# Substitutions in a minibinder against a chondroitin proteoglycan 4 domain-containing protein

The target was a chondroitin proteoglycan 4 domain-containing protein, possibly a single domain of it. The binding site spanned helices, strands and adjoining loops, and was faced by both helices of a 63-residue minibinder.

Target sequence: MVDFLDTVDKQYKDFVQQVHEFLLQNRCRYNIKSAKSGYTASYVNQQNKRTIATFITRKSGMKLRLFPEHILQYQACLNTLPDNMKKDIKKASVCKRLVDPNACNPRCIKGYEFMMDNEVYQKCRYSAFQHAICDENNGFMMTLLEKEIEASKCA

Starting binder sequence: SFANLSPAEIVAERATLVAQFNEAVSIAERLRKEGKPEYEREIARQEDQMRLSMKLLRELAKQ

This is the structural model for those sequences.
Amino acid sequence: MVDFLDTVDKQYKDFVQQVHEFLLQNRCRYNIKSAKSGYTASYVNQQNKRTIATFITRKSGMKLRLFPEHILQYQACLNTLPDNMKKDIKKASVCKRLVDPNACNPRCIKGYEFMMDNEVYQKCRYSAFQHAICDENNGFMMTLLEKEIEASKCA
Amino acid sequence: SFANLSPAEIVAERATLVAQFNEAVSIAERLRKEGKPEYEREIARQEDQMRLSMKLLRELAKQ
């Protein structure tokens, strides 16, 4: 198995390690896969067997994709995001499965429906919450991960 | 349906639906903070209200 942290650029290592340690301390497992632009590291919440986060290497830099299964419980946090993260969410593809169940390929998983700044969105599961790892965004992404872990413990 | 609403009525109805959504969020957040198991059904009802409000907002936007 490739040591993912050794493949991570120096500027991202601290945040990647912070997320890694947080998720492992909260009953997540991870795996690493080869992708077009390098490696991806995906974290699976063992309580519900759902992916919670994926690190993605791009030529433009590293990104974190979030999978907020319980977004409805904490969507008010979206109103506080920095403008660049809100723009990422707004630019994401509309979830075709929420609009027309026959419009998506069979591997597509239902996306997210939520309110942000008093507007309703129906966004693709894989593109809705994908953000650059940088000082401006990192704290907000940690908050969203903390909210999702907290929501997953409620049953 | 929202057929035959004037522009002013559309603005008013949108504001009502947004207020209903935000009220449901507020109630659900308060009940979760209290953490009592007997509130689980009411929390679920508030989440259903959020989904209904969002559905109606989407329908209104088609006007």

Binder helix 1 lay against the target's Gln73, Gln75, Met115, Asn118 and Glu119, and helix 2 against its Leu72, Glu113, Phe114, Val120 and Gln122. All structures and binding outcomes were computational predictions, and none was measured by experiment. Each mutant was made from, and compared with, the running best, initially the starting design.

## F21I, R51K, M54F and R58Y

Binder Phe21 originally rested on target Gln75 and Met115, Arg51 on Leu72, and Met54 on Glu113, Phe114 and Val120. Arg58 formed a salt bridge with Glu113 and touched Val120 and Gln122. The calculation strongly disfavored this mutant, which had no reliable binding mode. Losing the salt bridge or replacing flexible methionine with a rigid ring could have contributed, but the effects were not separable.

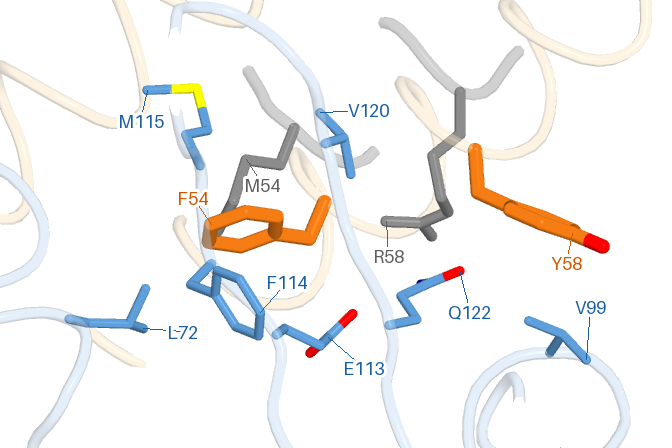
M54F and R58Y near target Glu113, Phe114, Val120 and Gln122, with old side chains gray, new ones orange and target residues blue. The close-ups each come from a single predicted structure, whose polar contacts are dashed; a bond that most other predictions lack is treated as absent in the text.

## N22Q

Binder Asn22, on helix 1, only grazed the target's loop residue Asn118. The substitution was predicted to be harmless and was not retained. The longer Gln22 reached Asn118 with a hydrogen bond, perhaps worth little because water competes for such polar groups.

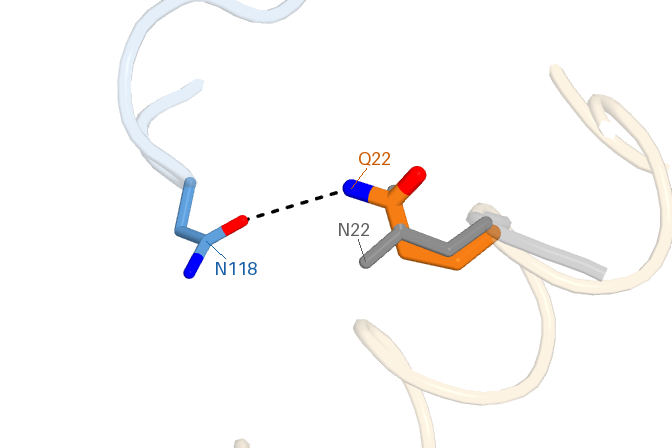
N22Q beside target Asn118.

## R14K

Binder Arg14, on helix 1, formed a salt bridge with target Glu119 and a hydrogen bond to the Asn118 backbone. Predicted binding was essentially unchanged, and arginine stayed. Lys14 kept the salt bridge but not the hydrogen bond, suggesting that charge was the more useful feature.

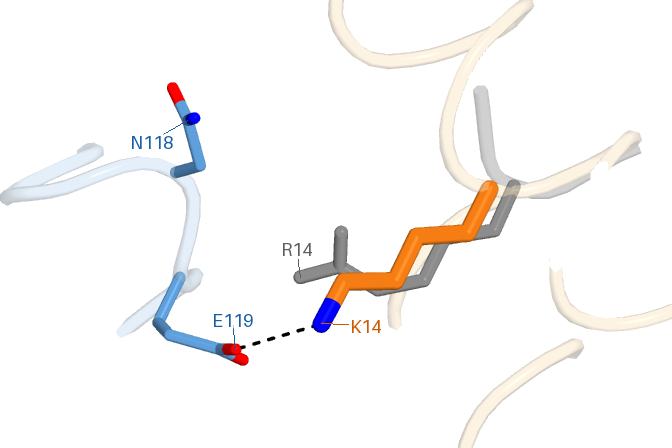
R14K with target Asn118 and Glu119.

## E47R and R51F

Binder Glu47 and Arg51, a turn apart on helix 2, both leaned on target Leu72. The mutant was a far poorer predicted binder and could not be placed with confidence. Either the charge reversal or the bulky ring may have disturbed the fit around the leucine.

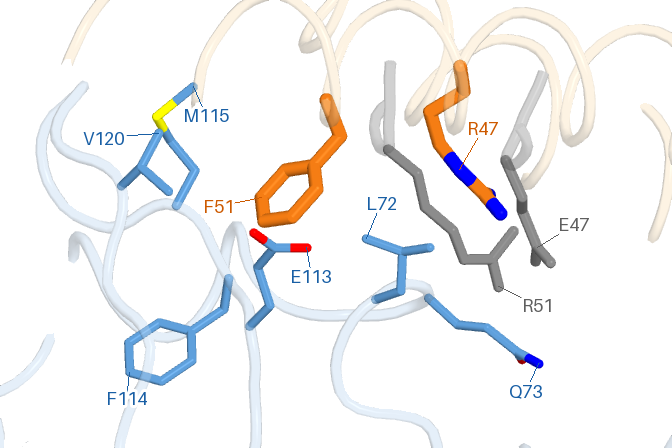
E47R and R51F overlaid on the earlier pose, near target Leu72, Gln73 and Phe114.

## V18T, F21T, V25N and R32L

Along binder helix 1, Val18 touched target Asn118, Phe21 covered Gln75 and Met115, Val25 brushed Gln75, and Arg32 met Gln73. Together, the substitutions were predicted to destabilize the complex severely, and no dependable pose emerged. Exchanging three nonpolar residues for small polar ones plausibly removed much of this helix's packing surface, although no single change could be blamed.

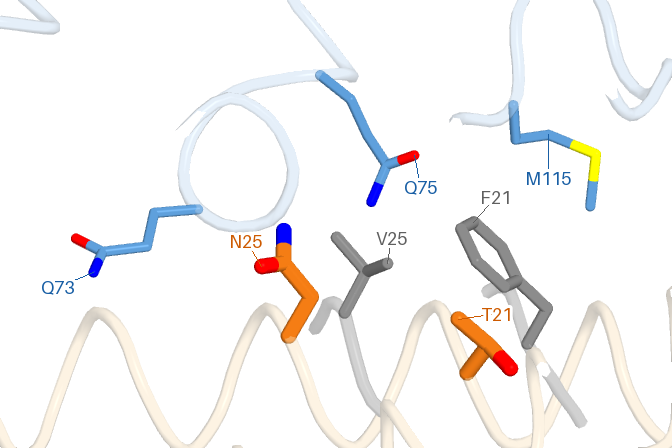
F21T and V25N overlaid on the earlier pose, with target Gln73, Gln75 and Met115.

## R32Y and E40D

Binder Arg32 lay against target Gln73, while Glu40, on helix 2, made only glancing contact with Ala155. This pair was predicted to be very harmful, leaving the binder's placement uncertain. Tyrosine may have fitted poorly beside Gln73, or aspartate, a weak helix former, may have unsettled helix 2.

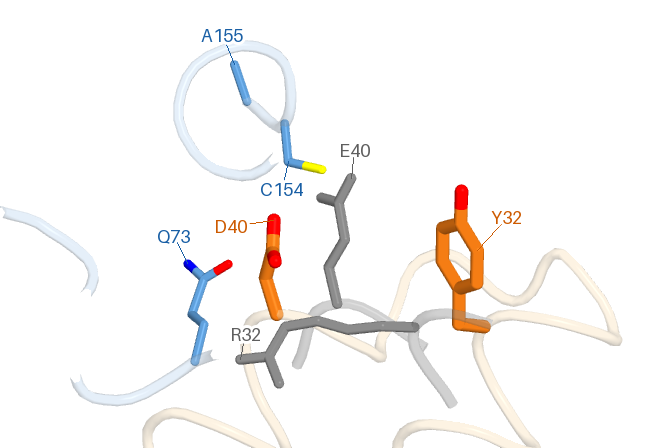
R32Y and E40D overlaid on the earlier pose, with target Gln73, Cys154 and Ala155.

## R51K

Binder Arg51 rested on target Leu72. Lysine was neither favored nor disfavored by the calculation and was not adopted. Lys51 maintained the contact, probably because both side chains have a long aliphatic stem. R51K alone was therefore unlikely to explain the first mutant's result.

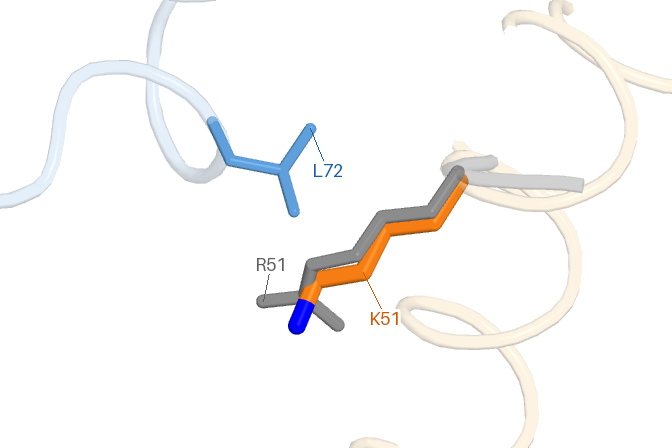
R51K against target Leu72.

## L57S

Binder Leu57, late in helix 2, made a hydrophobic contact with Val120 on a target strand. The mutant was predicted to bind much more weakly, and no credible complex was obtained. Small, polar serine presumably left the valine uncovered and may also have weakened the helix.

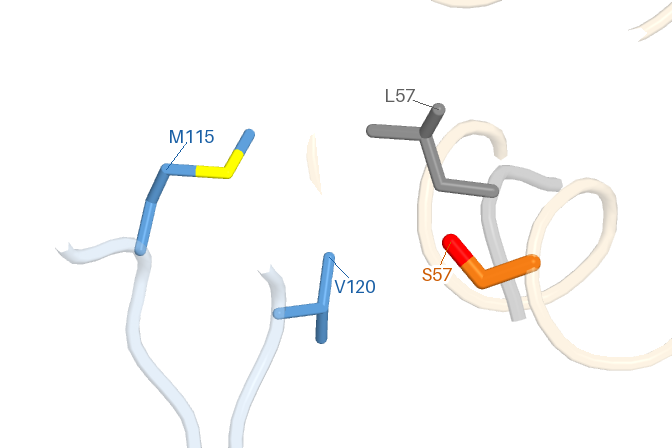
L57S overlaid on the earlier pose, with target Met115 and Val120.

## E47T

Binder Glu47 lay across target Leu72. Threonine here was strongly disfavored by the calculation, and the pose became unreliable. Short, β-branched and less suited to a helix, it probably could not reproduce the packing of glutamate's methylene groups. Loss of the negative charge, shared with E47R, may also have mattered.

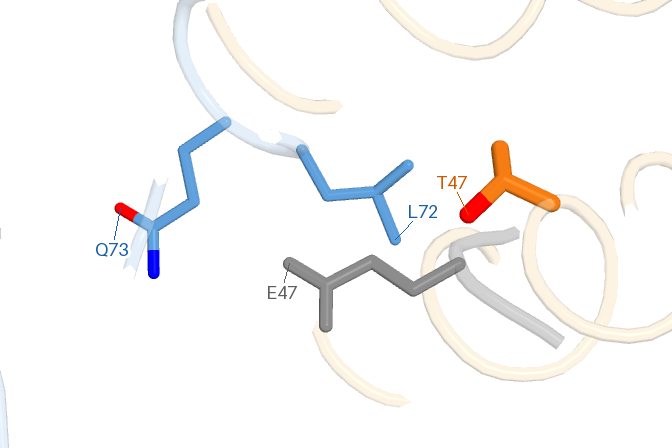
E47T overlaid on the earlier pose, with target Leu72 and Gln73.

## R14Y, F21V, N22R and E40D

Binder Arg14 engaged target Asn118 and Glu119, and Phe21 contacted Gln75 and Met115. Asn22 and Glu40 skimmed Asn118 and Ala155, respectively. The combination gave a much poorer predicted binder with no well-defined pose. Tyrosine could not preserve the salt bridge, and valine offered less surface than phenylalanine, but neither was isolated as the cause.

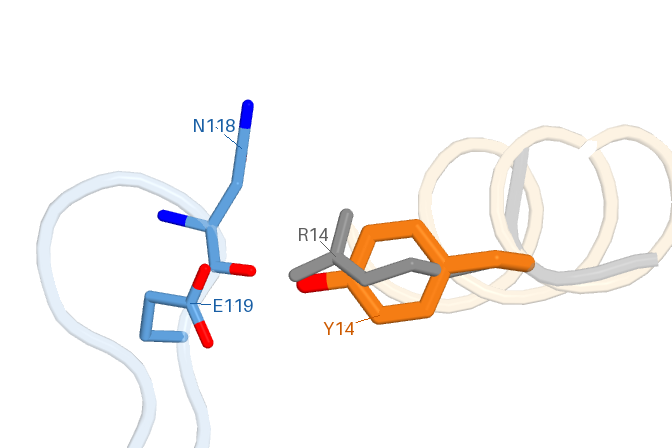
R14Y overlaid on the earlier pose, with target Asn118 and Glu119.

## S53L

Binder Ser53, on helix 2, had no persistent contact with the target. The mutant was predicted to bind more tightly and became the running best. Leu53 made no persistent contact either, so the interface did not explain the gain. Leucine may have helped through its greater helix propensity or by packing within the binder.

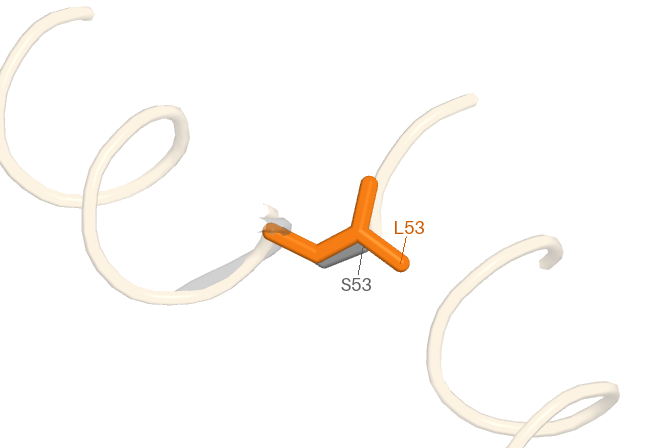
S53L, with no target residue near enough to be drawn.

## F21M

The ring of binder Phe21 spanned target Gln75 and Met115. Methionine was predicted to be harmful and was discarded. Met21 reached only Met115. Elsewhere, binder Asn22 gained a hydrogen bond to Asn118, while Arg58 lost contact with Val120. The result suggested that position 21 needed to engage Gln75 as well as Met115.

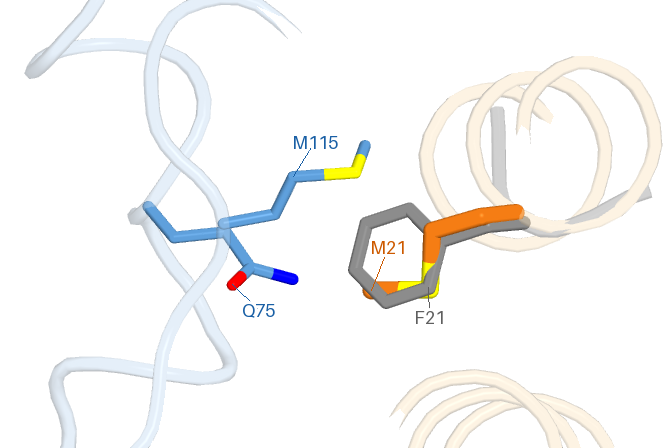
F21M with target Gln75 and Met115.

## E40R

In the running best, binder Glu40 had no lasting contact with the target. Reversing its charge was predicted to be harmless, and the mutant was set aside. Arg40 also stayed clear of the target, consistent with a tolerant, peripheral position.

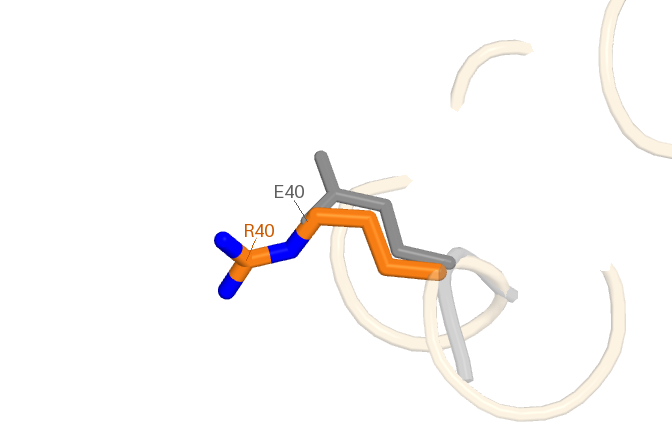
E40R, with no target residue within drawing range.

## E40R and R45K

Neither Glu40 nor Arg45, both on binder helix 2, touched the target consistently. The calculation rated the mutant about level with the running best, which stood. Arg40 just reached target Cys154 and Lys45 remained uninvolved, so the interface had hardly changed.

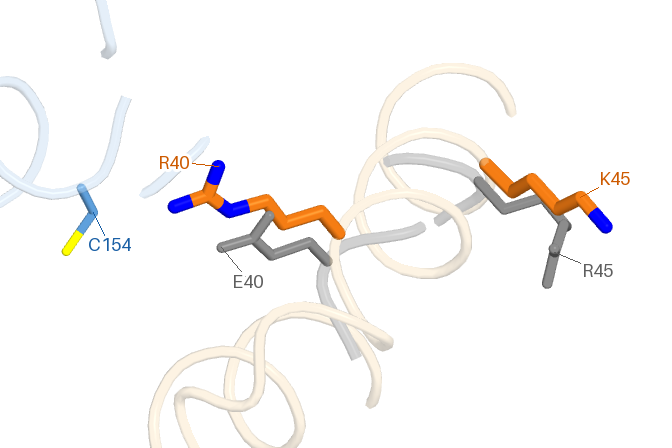
E40R and R45K with target Cys154.

## F21H, N22Q, V25E and E40R

Binder Phe21 contacted target Gln75 and Met115, Asn22 brushed Asn118, Val25 skimmed Gln75 and Ala76, and Glu40 lacked a regular partner. The substitutions were jointly predicted to stabilize the complex, and all were carried forward.

His21 and Glu25 each hydrogen-bonded to Gln75, with His21 still resting on Met115. Gln22 bonded to Asn118, Arg40 grazed Ala155, and binder Met54 and Leu57 gained contact with Met115. Because N22Q and E40R had each been neutral alone, polar pairing with the Gln75 amide was a plausible source of the gain, although this mutant could not apportion credit.

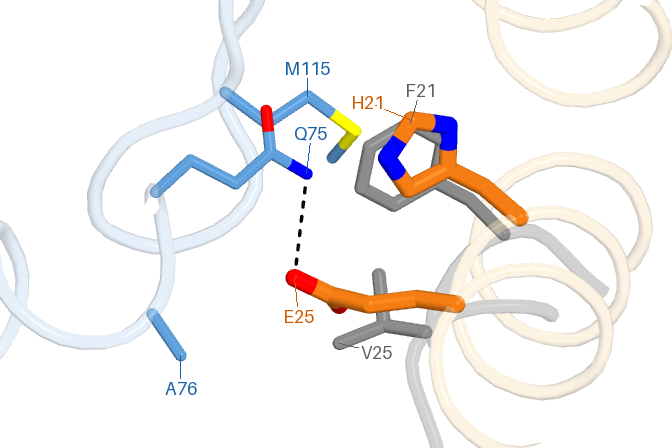
F21H and V25E with target Gln75, Ala76 and Met115.

## E13R and R32Q

On binder helix 1, Glu13 made no sustained target contact, whereas Arg32 leaned on Gln73. This mutant was a better predicted binder and became the running best.

Arg13 remained outside the interface. Gln32 kept the Gln73 contact, added target Ala151 and hydrogen-bonded to the Glu150 backbone. Binder Glu25 also settled against Ala76, Ile43 met Gln73, and Glu47 formed a hydrogen bond with Gln73. The shorter, neutral glutamine may have allowed closer seating against these target helices, but a contribution from Arg13 could not be excluded.

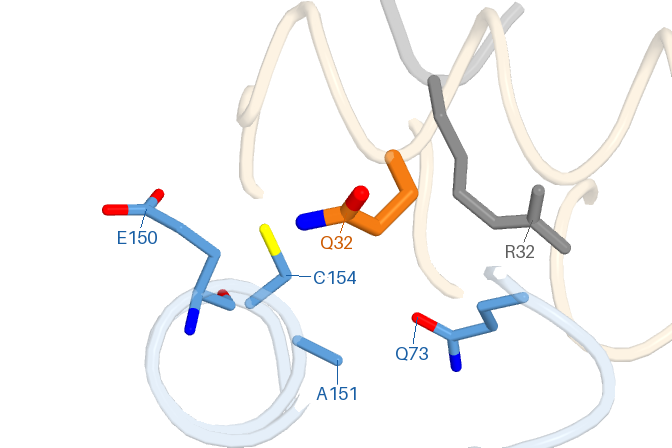
R32Q with target Gln73, Glu150, Ala151 and Cys154.

## H21F

Binder His21 hydrogen-bonded to target Gln75 and lay on Met115. Restoring phenylalanine was predicted to destabilize the complex, so histidine was kept. Phe21 touched both residues but could not form the hydrogen bond. Contacts from binder Val18 to Asn118, Met50 to Gln75 and Met54 to Met115 also disappeared. This single reversion supported a role for histidine itself, probably as a ring that both packed and hydrogen-bonded.

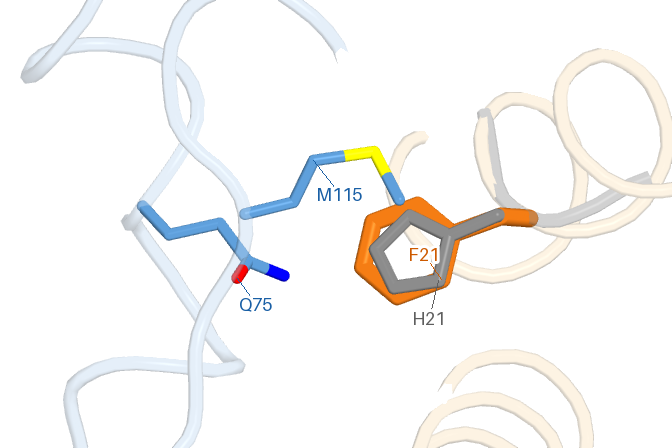
H21F with target Gln75 and Met115.

## The best design and the target's preferences

The best design carried E13R, F21H, N22Q, V25E, R32Q, E40R and S53L. It was a far better predicted binder than the starting design, and its interface was modeled with confidence.

Final binder sequence: SFANLSPAEIVARRATLVAQHQEAESIAERLQKEGKPEYRREIARQEDQMRLLMKLLRELAKQ

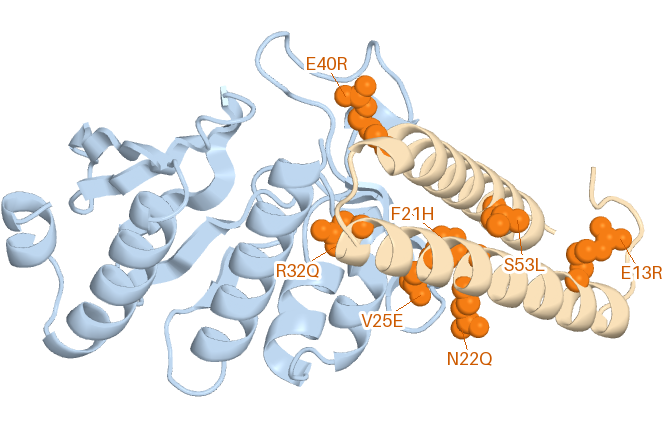
The final complex, with the target pale blue, the binder pale orange and side chains that differ from the start as orange spheres.

On binder helix 2, the predictions favored long side chains covering the target's hydrophobic patch: Glu47, Met50 and Arg51 (or lysine) over Leu72, with Met54 and Leu57 over Met115 and Val120. Met54 also reached Leu72 and Phe114. Leucine was preferred to serine at position 53, apparently for indirect reasons. Positive residues met the target's glutamates, with arginine or lysine at position 14 facing Glu119, and Arg58, never varied alone, facing Glu113.

On helix 1, the predictions favored polar side chains that also packed, most clearly His21 against target Gln75 and Met115. Glu25 beside Gln75 and Gln32 between Gln73 and Glu150 fitted this pattern but were tested only in combinations. The substitutions N22Q and E40R mattered little alone, and binder Lys33 remained near target Lys147, a possible repulsion left unexplored.

The calculation argued most clearly against serine at binder position 57 and threonine at 47, and less strongly against methionine or phenylalanine in place of His21. Short side chains at 21 and new aromatic rings at 14, 32, 51, 54 or 58 appeared only in strongly disfavored combinations, so their individual costs remained uncertain.